# Antibody variants against the USP20 DUSP domain

A glutamate in a loop of the target lay where the antibody's two chains met, within reach of both. The target was the DUSP domain of ubiquitin carboxyl-terminal hydrolase 20 (USP20) from Pongo abelii, and the binder was an Fv. Nothing was measured: all structures and binding effects were computed.

Target sequence: ALAKRRRIEIDTFIKLNKAFQAEESPGIIYCISMQWFREWEAFVKGKDNEPPGPIDNSRIAQVKGSGHVQLKQGADYGQISEETWTYLNSLYGGGPEIAIRQSV

Starting design: VH: QVQLQESGPGLVKPSETLSLTCTVSGFSDGPFQLHWVRQAPGKGLEWLGVIYFSERTNYNTPFTSRLTISVDTSKNQFSLKLSSVTAADTAVYYCARRLLATLQHWGQGTLVTVSS VL: EIVLTQSPDFQSVTPKEKVTITCRASQSVDINLHWYQQKPDQSPKLLIKHGSVLLSGIPSRFSGSGSGTDFTLTINSLEAEDAATYYCQQTGSSSLTFGQGTKLEIK

Folding the sequences together gives this model.
């Protein structure tokens, strides 16, 4: 049961990420905490038997609100598609939601 | 295409528990979250809460002590229970599915009247 | 809790005229603000997501703008079928909220 859940989640993410990477000009991009994402990644790869809790973007949202601290993509947050955000958020809940309108 | 249908008693007595079911039918593209929203006659939309695929819930603050949202995954049925109702709880109750970022699939709504 | 305040509450308008509805959030929601239309005895229908993204099948006379705390829905040339109540709704916090609604009627 756990192994099947892990396989479904990682396979779905890979599929959605491939679609996102093939997309030339996505309109809306979502941010996700790398801290939370690494917990999820450890779980689906079998390195941790505890699934992650709700997505926790609170630090990213707090820092963006301050206006003076620069967040680093890859280290502090990842960028994912609307589809990937909705998938993970529907599984685990959490937030806050951080959507970015992509500049033309 | 996912379709949502609310059902339950149209009349509930004060102090009792309002109990509704949302039946989800059609194809699903994976896990989704189910929201409940109500609308008192002549008034605006009021978000009540959400249940995620993990079965975790998040309730609007005024309702945290009275509201229970649950799911029976074997029947694709979601339930809303609101305890200790008063006339202020008279409303049309909607279930809605989040599609991508927003609530795009709504049931037709069901009127619940709280009256003696 | 993020409170959304719409303006006006009610407006009686002539067909072909431009209609502007505003939504002000009590704190920033970035672009996480969405607009719904509700006709009498119908469920709400999504028009615009993320402040400005028009949904497929929605007439191009509808548009949205804004970010942060101030958002605007515009109907560029009003049609009779646009008589409805319009709601803004935010997803910037864990508790979703709706504005109080703006009712449009045709003169």
């Amino acid at each position: 049961a756990l192994a099947k859940r892990r396989r479904i989640e990682i396979d779905t993410f890979i599929k959605l990420n491939k679609a996102f990477q093939a997309e030339e000009s996505p309109g809306i991009i979502y941010c996700i905490s790398m801290q939370w994402f690494r917990e999820w990644e450890a779980f689906v790869k079998g390195k941790d038997n505890e699934p992650p809790g709700p997505i926790d973007n609170s630090r990213i949202a707090q820092v963006k609100g301050s206006g003076h601290v620069q967040l680093k993509q890859g280290a502090d947050y990842g960028q994912i598609s609307e589809e990937t955000w909705t998938y993970l958020n529907s599984l685990y809940g959490g937030g806050p939601e951080i959507a970015i309108r992509q500049s033309v | 295409q996912v379709q949502l249908q609310e059902s339950g008693p149209g009349l509930v007595k004060p102090s009792e528990t309002l109990s509704l079911t949302c039946t989800v039918s059609g194809f699903s593209d994976g896990p989704f979250q189910l929201h409940w929203v109500r609308q008192a006659p002549g008034k605006g939309l009021e978000w009540l809460g959400v249940i995620y695929f993990s079965e975790r819930t998040n309730y609007n603050t005024p309702f945290t002590s009275r509201l229970t949202i649950s799911v029976d995954t074997s029947k694709n049925q979601f339930s809303l229970k609101l305890s200790s109702v008063t006339a202020a709880d008279t409303a049309v109750y909607y279930c809605a599915r989040r599609l991508l970022a927003t609530l795009q699939h709504w049931g037709q709504g069901t009127l619940v009247t709280v009256s003696s | 809790e993020i409170v959304l305040t719409q303006s006006p509450d009610f407006q009686s308008v002539t067909p072909k005229e431009k209609v502007t509805i505003t939504c002000r959030a009590s704190q920033s929601v970035d672009i996480n603000l969405h607009w719904y239309q509700q006709k009498p005895d119908q469920s709400p229908k999504l028009l615009i997501k993320h402040g400005s993204v028009l949904l497929s099948g929605i007439p191009s006379r509808f548009s949205g703008s804004g970010s942060g705390t101030d958002f605007t829905l515009t109907i560029n040339s009003l049609e009779a079928e646009d008589a409805a109540t319009y709601y803004c709704q935010q997803t910037g916090s864990s508790s979703l909220t709706f504005g109080q609604g703006t009712k449009l009627e045709i003169k």

Binder residues are marked HC (heavy chain) or LC (light chain), and unmarked residues are the target's. Numbering is sequential along each chain. At the start, the heavy chain covered the helix running from Glu82 to Tyr92, the light chain lay against strand residues Ile28, Tyr30 and Ala99 to Arg101, and both contacted the loop glutamate, Glu97.

1. LC I31M/K49N weakened predicted binding relative to the start. LC Ile31 in CDR-L1 had rested against Ala99, Ile100 and Arg101, a strand that methionine only grazed. In the framework, neutral asparagine lost LC Lys49's salt bridge to Glu82. Either loss could have been responsible.

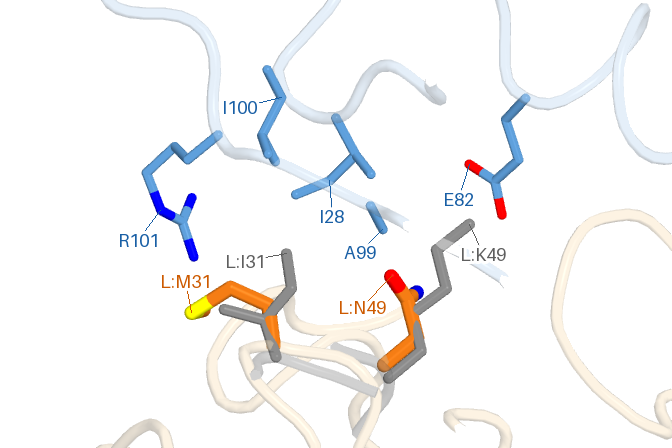
LC I31M/K49N near Ile28, Glu82 and Ala99 to Arg101, with old side chains gray, new ones orange and target residues blue. Each close-up shows one of several predicted models, with close polar atoms joined by dashes; some don't hold up in repeat predictions, and the text doesn't count them.

2. LC H50I/T91K left predicted binding about the same, and the start remained the best design so far. In CDR-L2, isoleucine gave up LC His50's contacts with Tyr30 but lay against Ala99 and Arg101. In CDR-L3, LC Lys91 turned a marginal contact with Glu97 into a salt bridge, perhaps offsetting that loss.

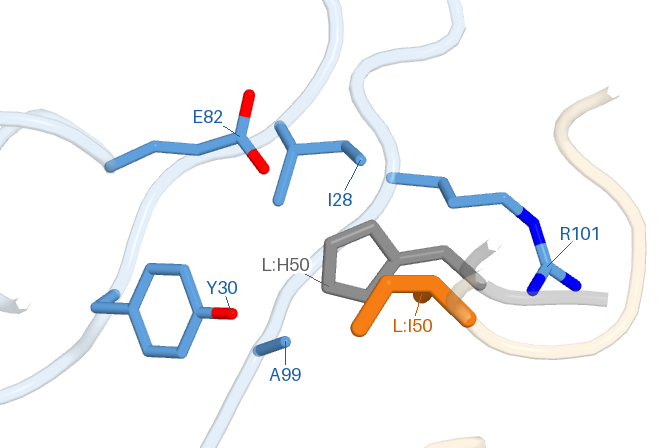
LC H50I with Ile28, Tyr30, Glu82, Ala99 and Arg101.

3. With HC P31F/S54V/R98N, predicted binding was far weaker. The original residues, one in each heavy-chain CDR, had supplied packing against Tyr87 and Leu91, hydrogen bonds to the Leu91 backbone, and a salt bridge to Glu97, respectively. The mutant could not be placed reliably on the target, so no single swap could be blamed.

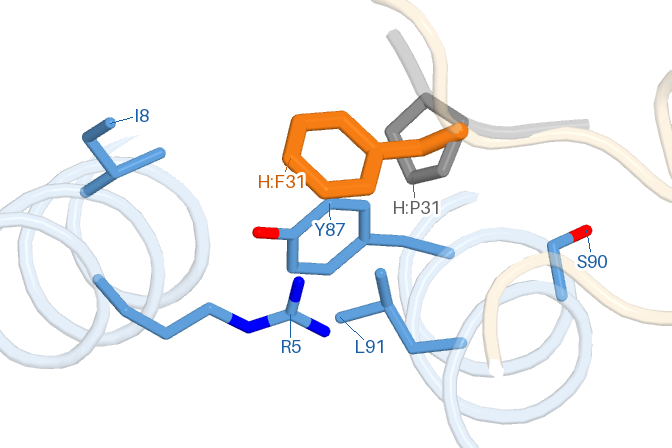
HC P31F with Arg5, Ile8, Tyr87, Ser90 and Leu91.

4. HC R98V with LC T91H made predicted binding slightly stronger, and both swaps were carried forward. Valine in CDR-H3 surrendered the salt bridge to Glu97, while the larger LC His91 settled against that glutamate. HC Ala101 gained contact with Tyr30 and a backbone hydrogen bond to Thr86. The salt bridge thus appeared dispensable in this combination.

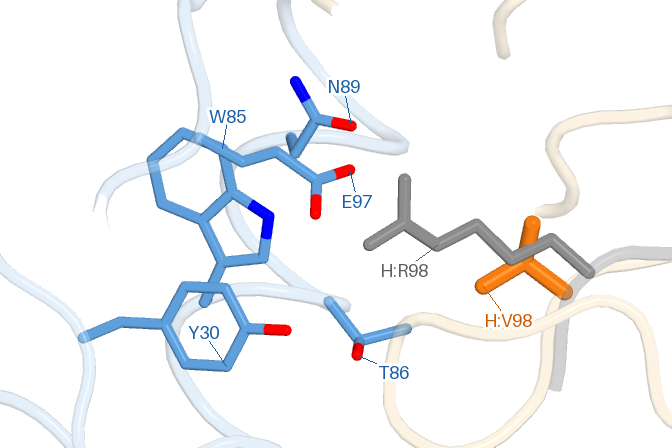
HC R98V with Tyr30, Trp85, Thr86, Asn89 and Glu97.

5. Predicted binding was essentially unchanged by HC F53H/A101P with LC H91S, and the mutant was not kept. HC His53 in CDR-H2 preserved phenylalanine's contacts with Ser90 and Leu91. HC Pro101, lacking a backbone NH, exchanged the hydrogen bond to Thr86 for broader packing along the helix. LC Ser91 hydrogen-bonded to Glu97 where histidine had leaned on it. These trades may have balanced.

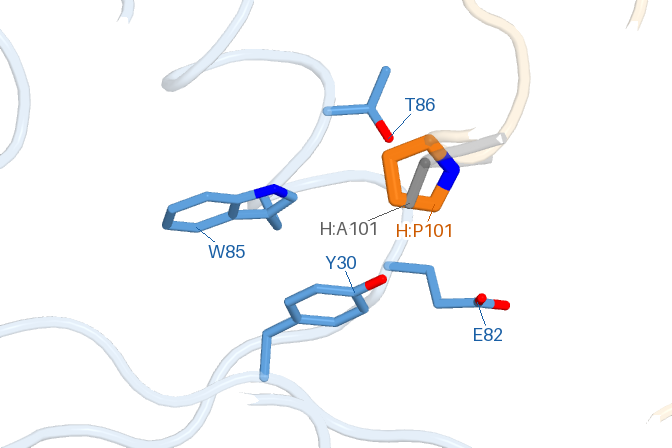
HC A101P with Tyr30, Glu82, Trp85 and Thr86.

6. LC H50P/S52Q gave much weaker predicted binding than the best design so far. Proline only skimmed Ile28 and Tyr30 and could not reproduce histidine's hydrogen bond to the latter. Glutamine lost LC Ser52's hydrogen bond to Arg101 and found no lasting partner. CDR-L2 had probably lost much of its hold on the strands.

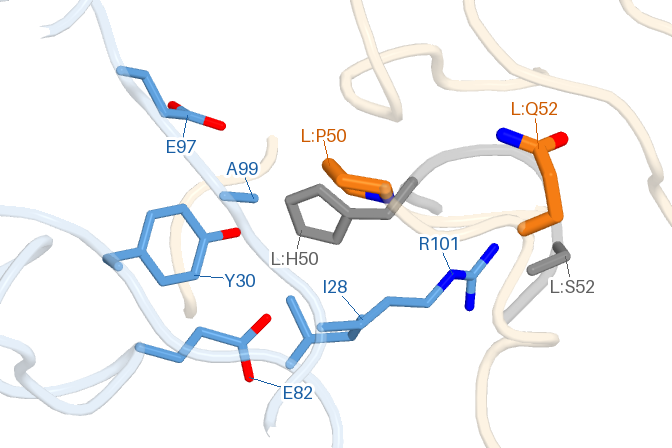
LC H50P/S52Q with Ile28, Tyr30, Glu97, Ala99 and Arg101.

7. HC V98H with LC S52E weakened predicted binding sharply. HC His98 made little contact, like the valine before it, and LC Glu52 replaced a hydrogen bond to Arg101 with a salt bridge. Those contacts did not explain the result. Losses elsewhere may have mattered, as HC Ala101 let go of Tyr30 and Thr86.

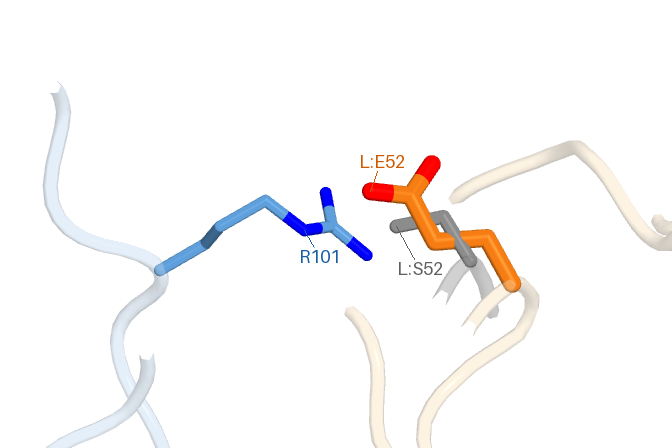
LC S52E with Arg101.

8. HC P31S/S54Y with LC N32R yielded slightly stronger predicted binding and became the best design so far. In CDR-H2, HC Ser54 had held only the Leu91 backbone. Tyrosine also laid its ring against Arg5, Leu91 and Tyr92 and hydrogen-bonded to Arg5 and Glu9. LC Arg32 in CDR-L1 added packing against Glu97. HC Ser31 kept Tyr87 but lost Ser90 and Leu91, possibly limiting the gain.

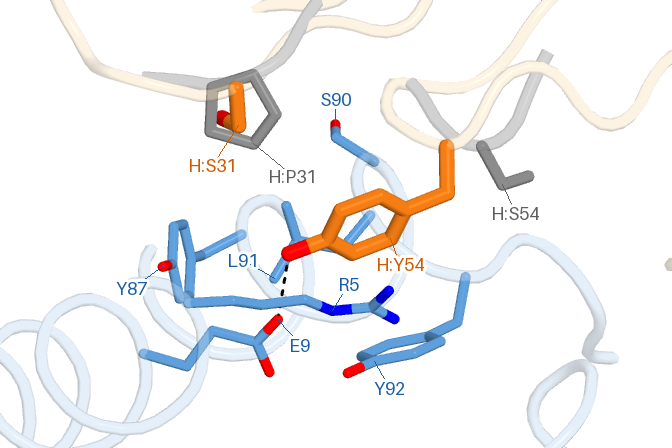
HC P31S/S54Y with Arg5, Glu9, Tyr87, Ser90, Leu91 and Tyr92.

9. For HC A101Y with LC D30Y, predicted binding was far weaker. HC Tyr101 reached Trp85 and Glu97 but lost alanine's contact with the target's Tyr30, and neighboring HC Leu100 came away from Glu82 and Glu83. The ring may have been too bulky there. The CDR-L1 swap also removed a salt bridge to Lys64, leaving a hydrogen bond to the Ala99 backbone instead.

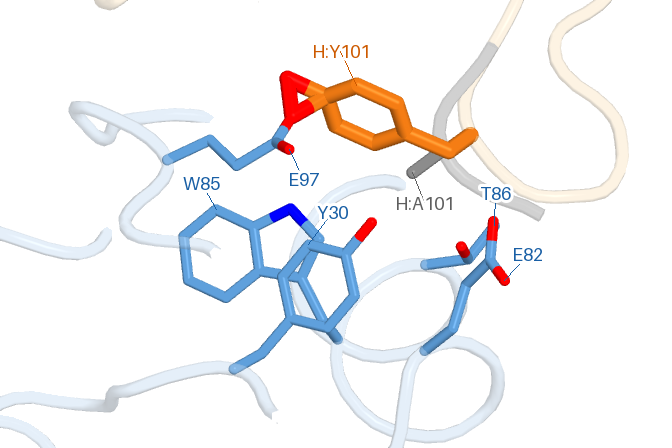
HC A101Y with the target's Tyr30, Glu82, Trp85, Thr86 and Glu97.

10. HC F53R with LC I31W led to weaker predicted binding. Arginine retained phenylalanine's backbone hydrogen bond to Ser90 and its contact with Leu91. Tryptophan touched only Arg101 where isoleucine had spanned Ala99 to Arg101, and adjacent LC Arg32 lost its hydrogen bond to Glu97. The contacts suggested a poorer light-chain fit, though neither swap was tried alone.

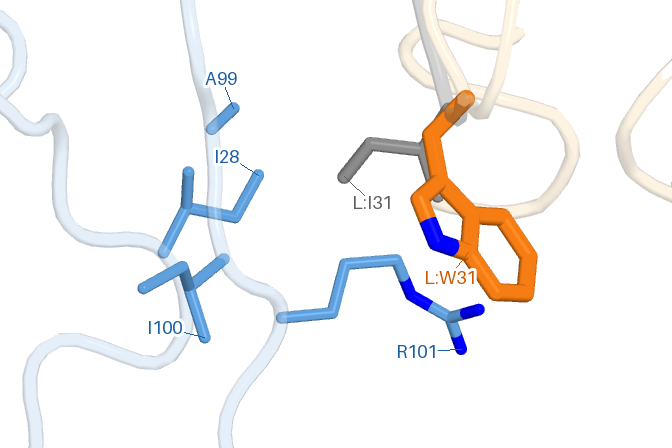
LC I31W with Ile28, Ala99, Ile100 and Arg101.

11. HC S31P with LC R32I strengthened predicted binding, and both swaps were kept. The restored proline in CDR-H1 regained Ser90 and Leu91, and HC Gln33 recovered its hydrogen bond to Ser90. LC Ile32 stayed against Glu97 without arginine's bond to its backbone, while LC His91 now hydrogen-bonded to that glutamate. Fuller coverage of the helix plausibly contributed.

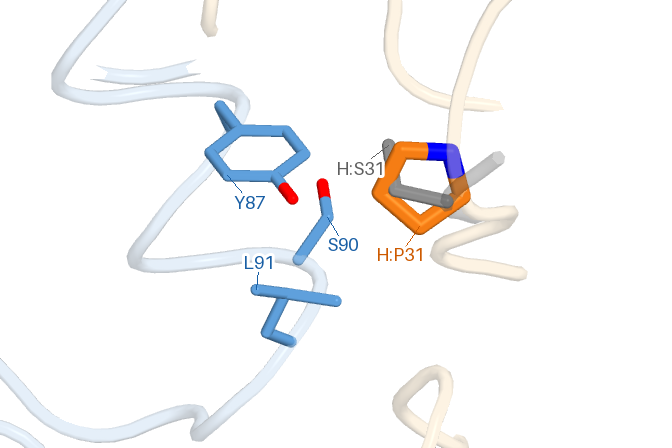
HC S31P with Tyr87, Ser90 and Leu91.

12. HC F32R with LC I31Y made no appreciable difference to predicted binding and was set aside. At HC position 32 in CDR-H1, either side chain merely brushed Ser90. LC Tyr31 lost Ala99 but held Ile100 and Arg101, which may have preserved enough of isoleucine's fit along the strand.

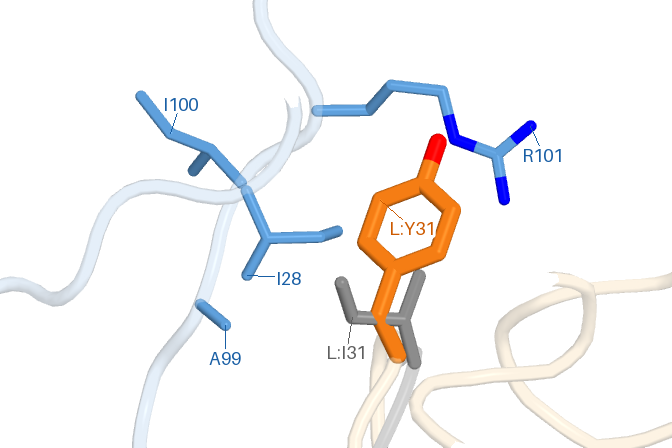
LC I31Y with Ile28, Ala99, Ile100 and Arg101.

13. With HC Y54L and LC I32N, predicted binding was weaker. Leucine still nestled against Arg5, Leu91 and Tyr92, but had no polar group to replace tyrosine's hydrogen bonds to Arg5 and Glu9. LC Asn32 traded packing against Glu97 for a hydrogen bond to its backbone. Both changes may have cost something.

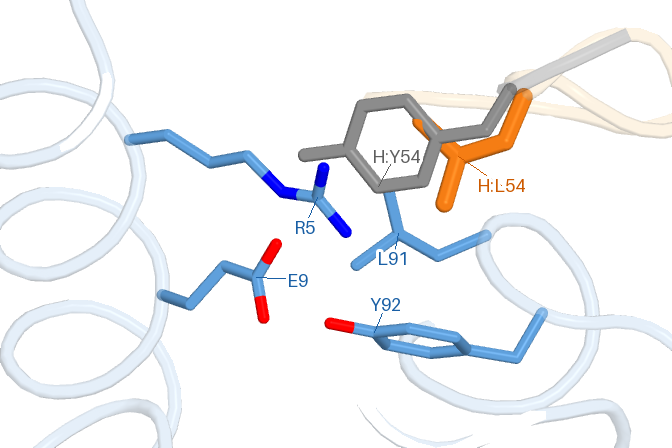
HC Y54L with Arg5, Glu9, Leu91 and Tyr92.

14. HC Y54R with LC H91L weakened predicted binding. Arginine formed a salt bridge to Glu9 but lost Tyr92 and brought its positive charge close to Arg5, where repulsion could have undercut the gain. Nonpolar LC Leu91 could not keep histidine's hydrogen bond to Glu97 and scarcely reached it.

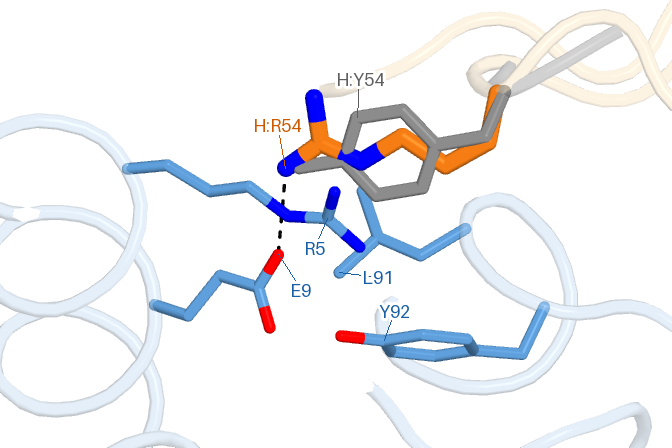
HC Y54R with Arg5, Glu9, Leu91 and Tyr92.

15. HC Y54Q with LC I32W produced far weaker predicted binding. Glutamine kept all of tyrosine's partners, so its contacts offered no explanation. Tryptophan spread beyond Glu97 onto Ile28, Tyr30, Ile98 and Ala99, while LC Ile31 lost Ala99 and Ile100 and HC Ala101 lost Tyr30. The large ring may have displaced its neighbors.

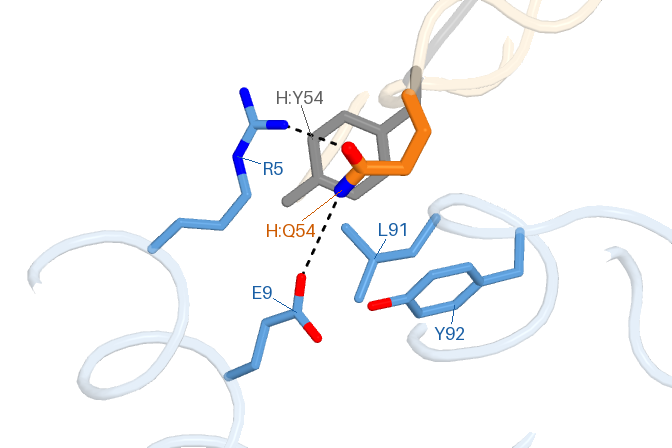
HC Y54Q with Arg5, Glu9, Leu91 and Tyr92.

16. HC Y54L with LC G51A/V53T left predicted binding slightly weaker. Leucine again kept the packing but dropped the hydrogen bonds to Arg5 and Glu9, a plausible cost shared with mutant 13. In CDR-L2, LC Ala51 was as peripheral as glycine, and LC Thr53 exchanged valine's contact with Ile28 for a hydrogen bond to Arg101.

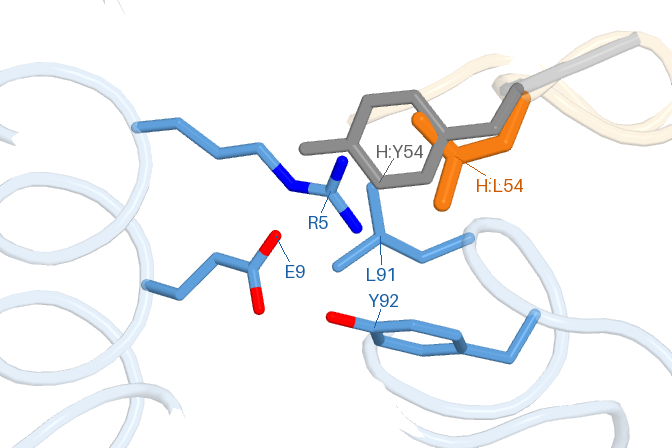
HC Y54L beside Arg5, Glu9, Leu91 and Tyr92.

Mutant 11 was the best design overall, with far stronger predicted binding than the start, from which it differed by HC S54Y/R98V and LC N32I/T91H.

Final design: VH: QVQLQESGPGLVKPSETLSLTCTVSGFSDGPFQLHWVRQAPGKGLEWLGVIYFYERTNYNTPFTSRLTISVDTSKNQFSLKLSSVTAADTAVYYCARVLLATLQHWGQGTLVTVSS VL: EIVLTQSPDFQSVTPKEKVTITCRASQSVDIILHWYQQKPDQSPKLLIKHGSVLLSGIPSRFSGSGSGTDFTLTINSLEAEDAATYYCQQHGSSSLTFGQGTKLEIK

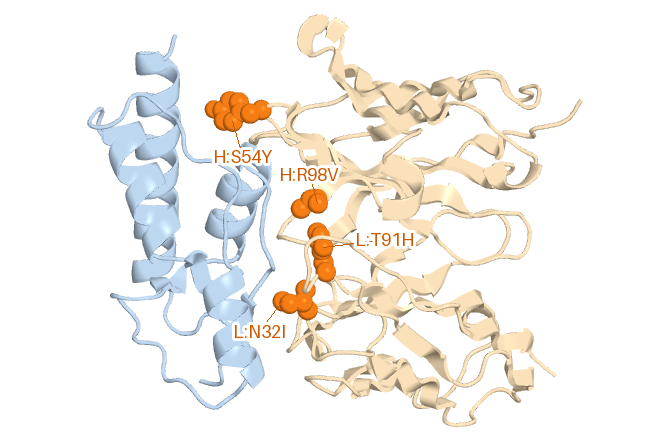
The final complex, with the target pale blue, the binder pale orange and side chains that differ from the start as orange spheres.

Because every mutant combined swaps, preferences at single positions remained inferences. On the helical side, the predictions favored HC Pro31 against Tyr87, Ser90 and Leu91, with HC Gln33 and the HC Phe53 backbone hydrogen-bonding to Ser90. They favored tyrosine at HC position 54, offering a ring for packing and a neutral hydroxyl suited to both Arg5 and Glu9. In CDR-H3, compact HC Val98 and HC Ala101 sufficed.

On the strand side, the predictions favored medium-sized hydrophobic residues at LC positions 31 and 32, with tyrosine tolerated at the former, and a polar partner for Glu97 at LC position 91. The best design also kept LC Lys49 paired with Glu82, LC His50 against Ile28 and Tyr30, and LC Ser52 bonded to Arg101. The predictions argued against combinations containing tryptophan at LC 31 or 32, tyrosine at HC 101, proline at LC 50, longer side chains at LC 52, or a positive charge beside Arg5.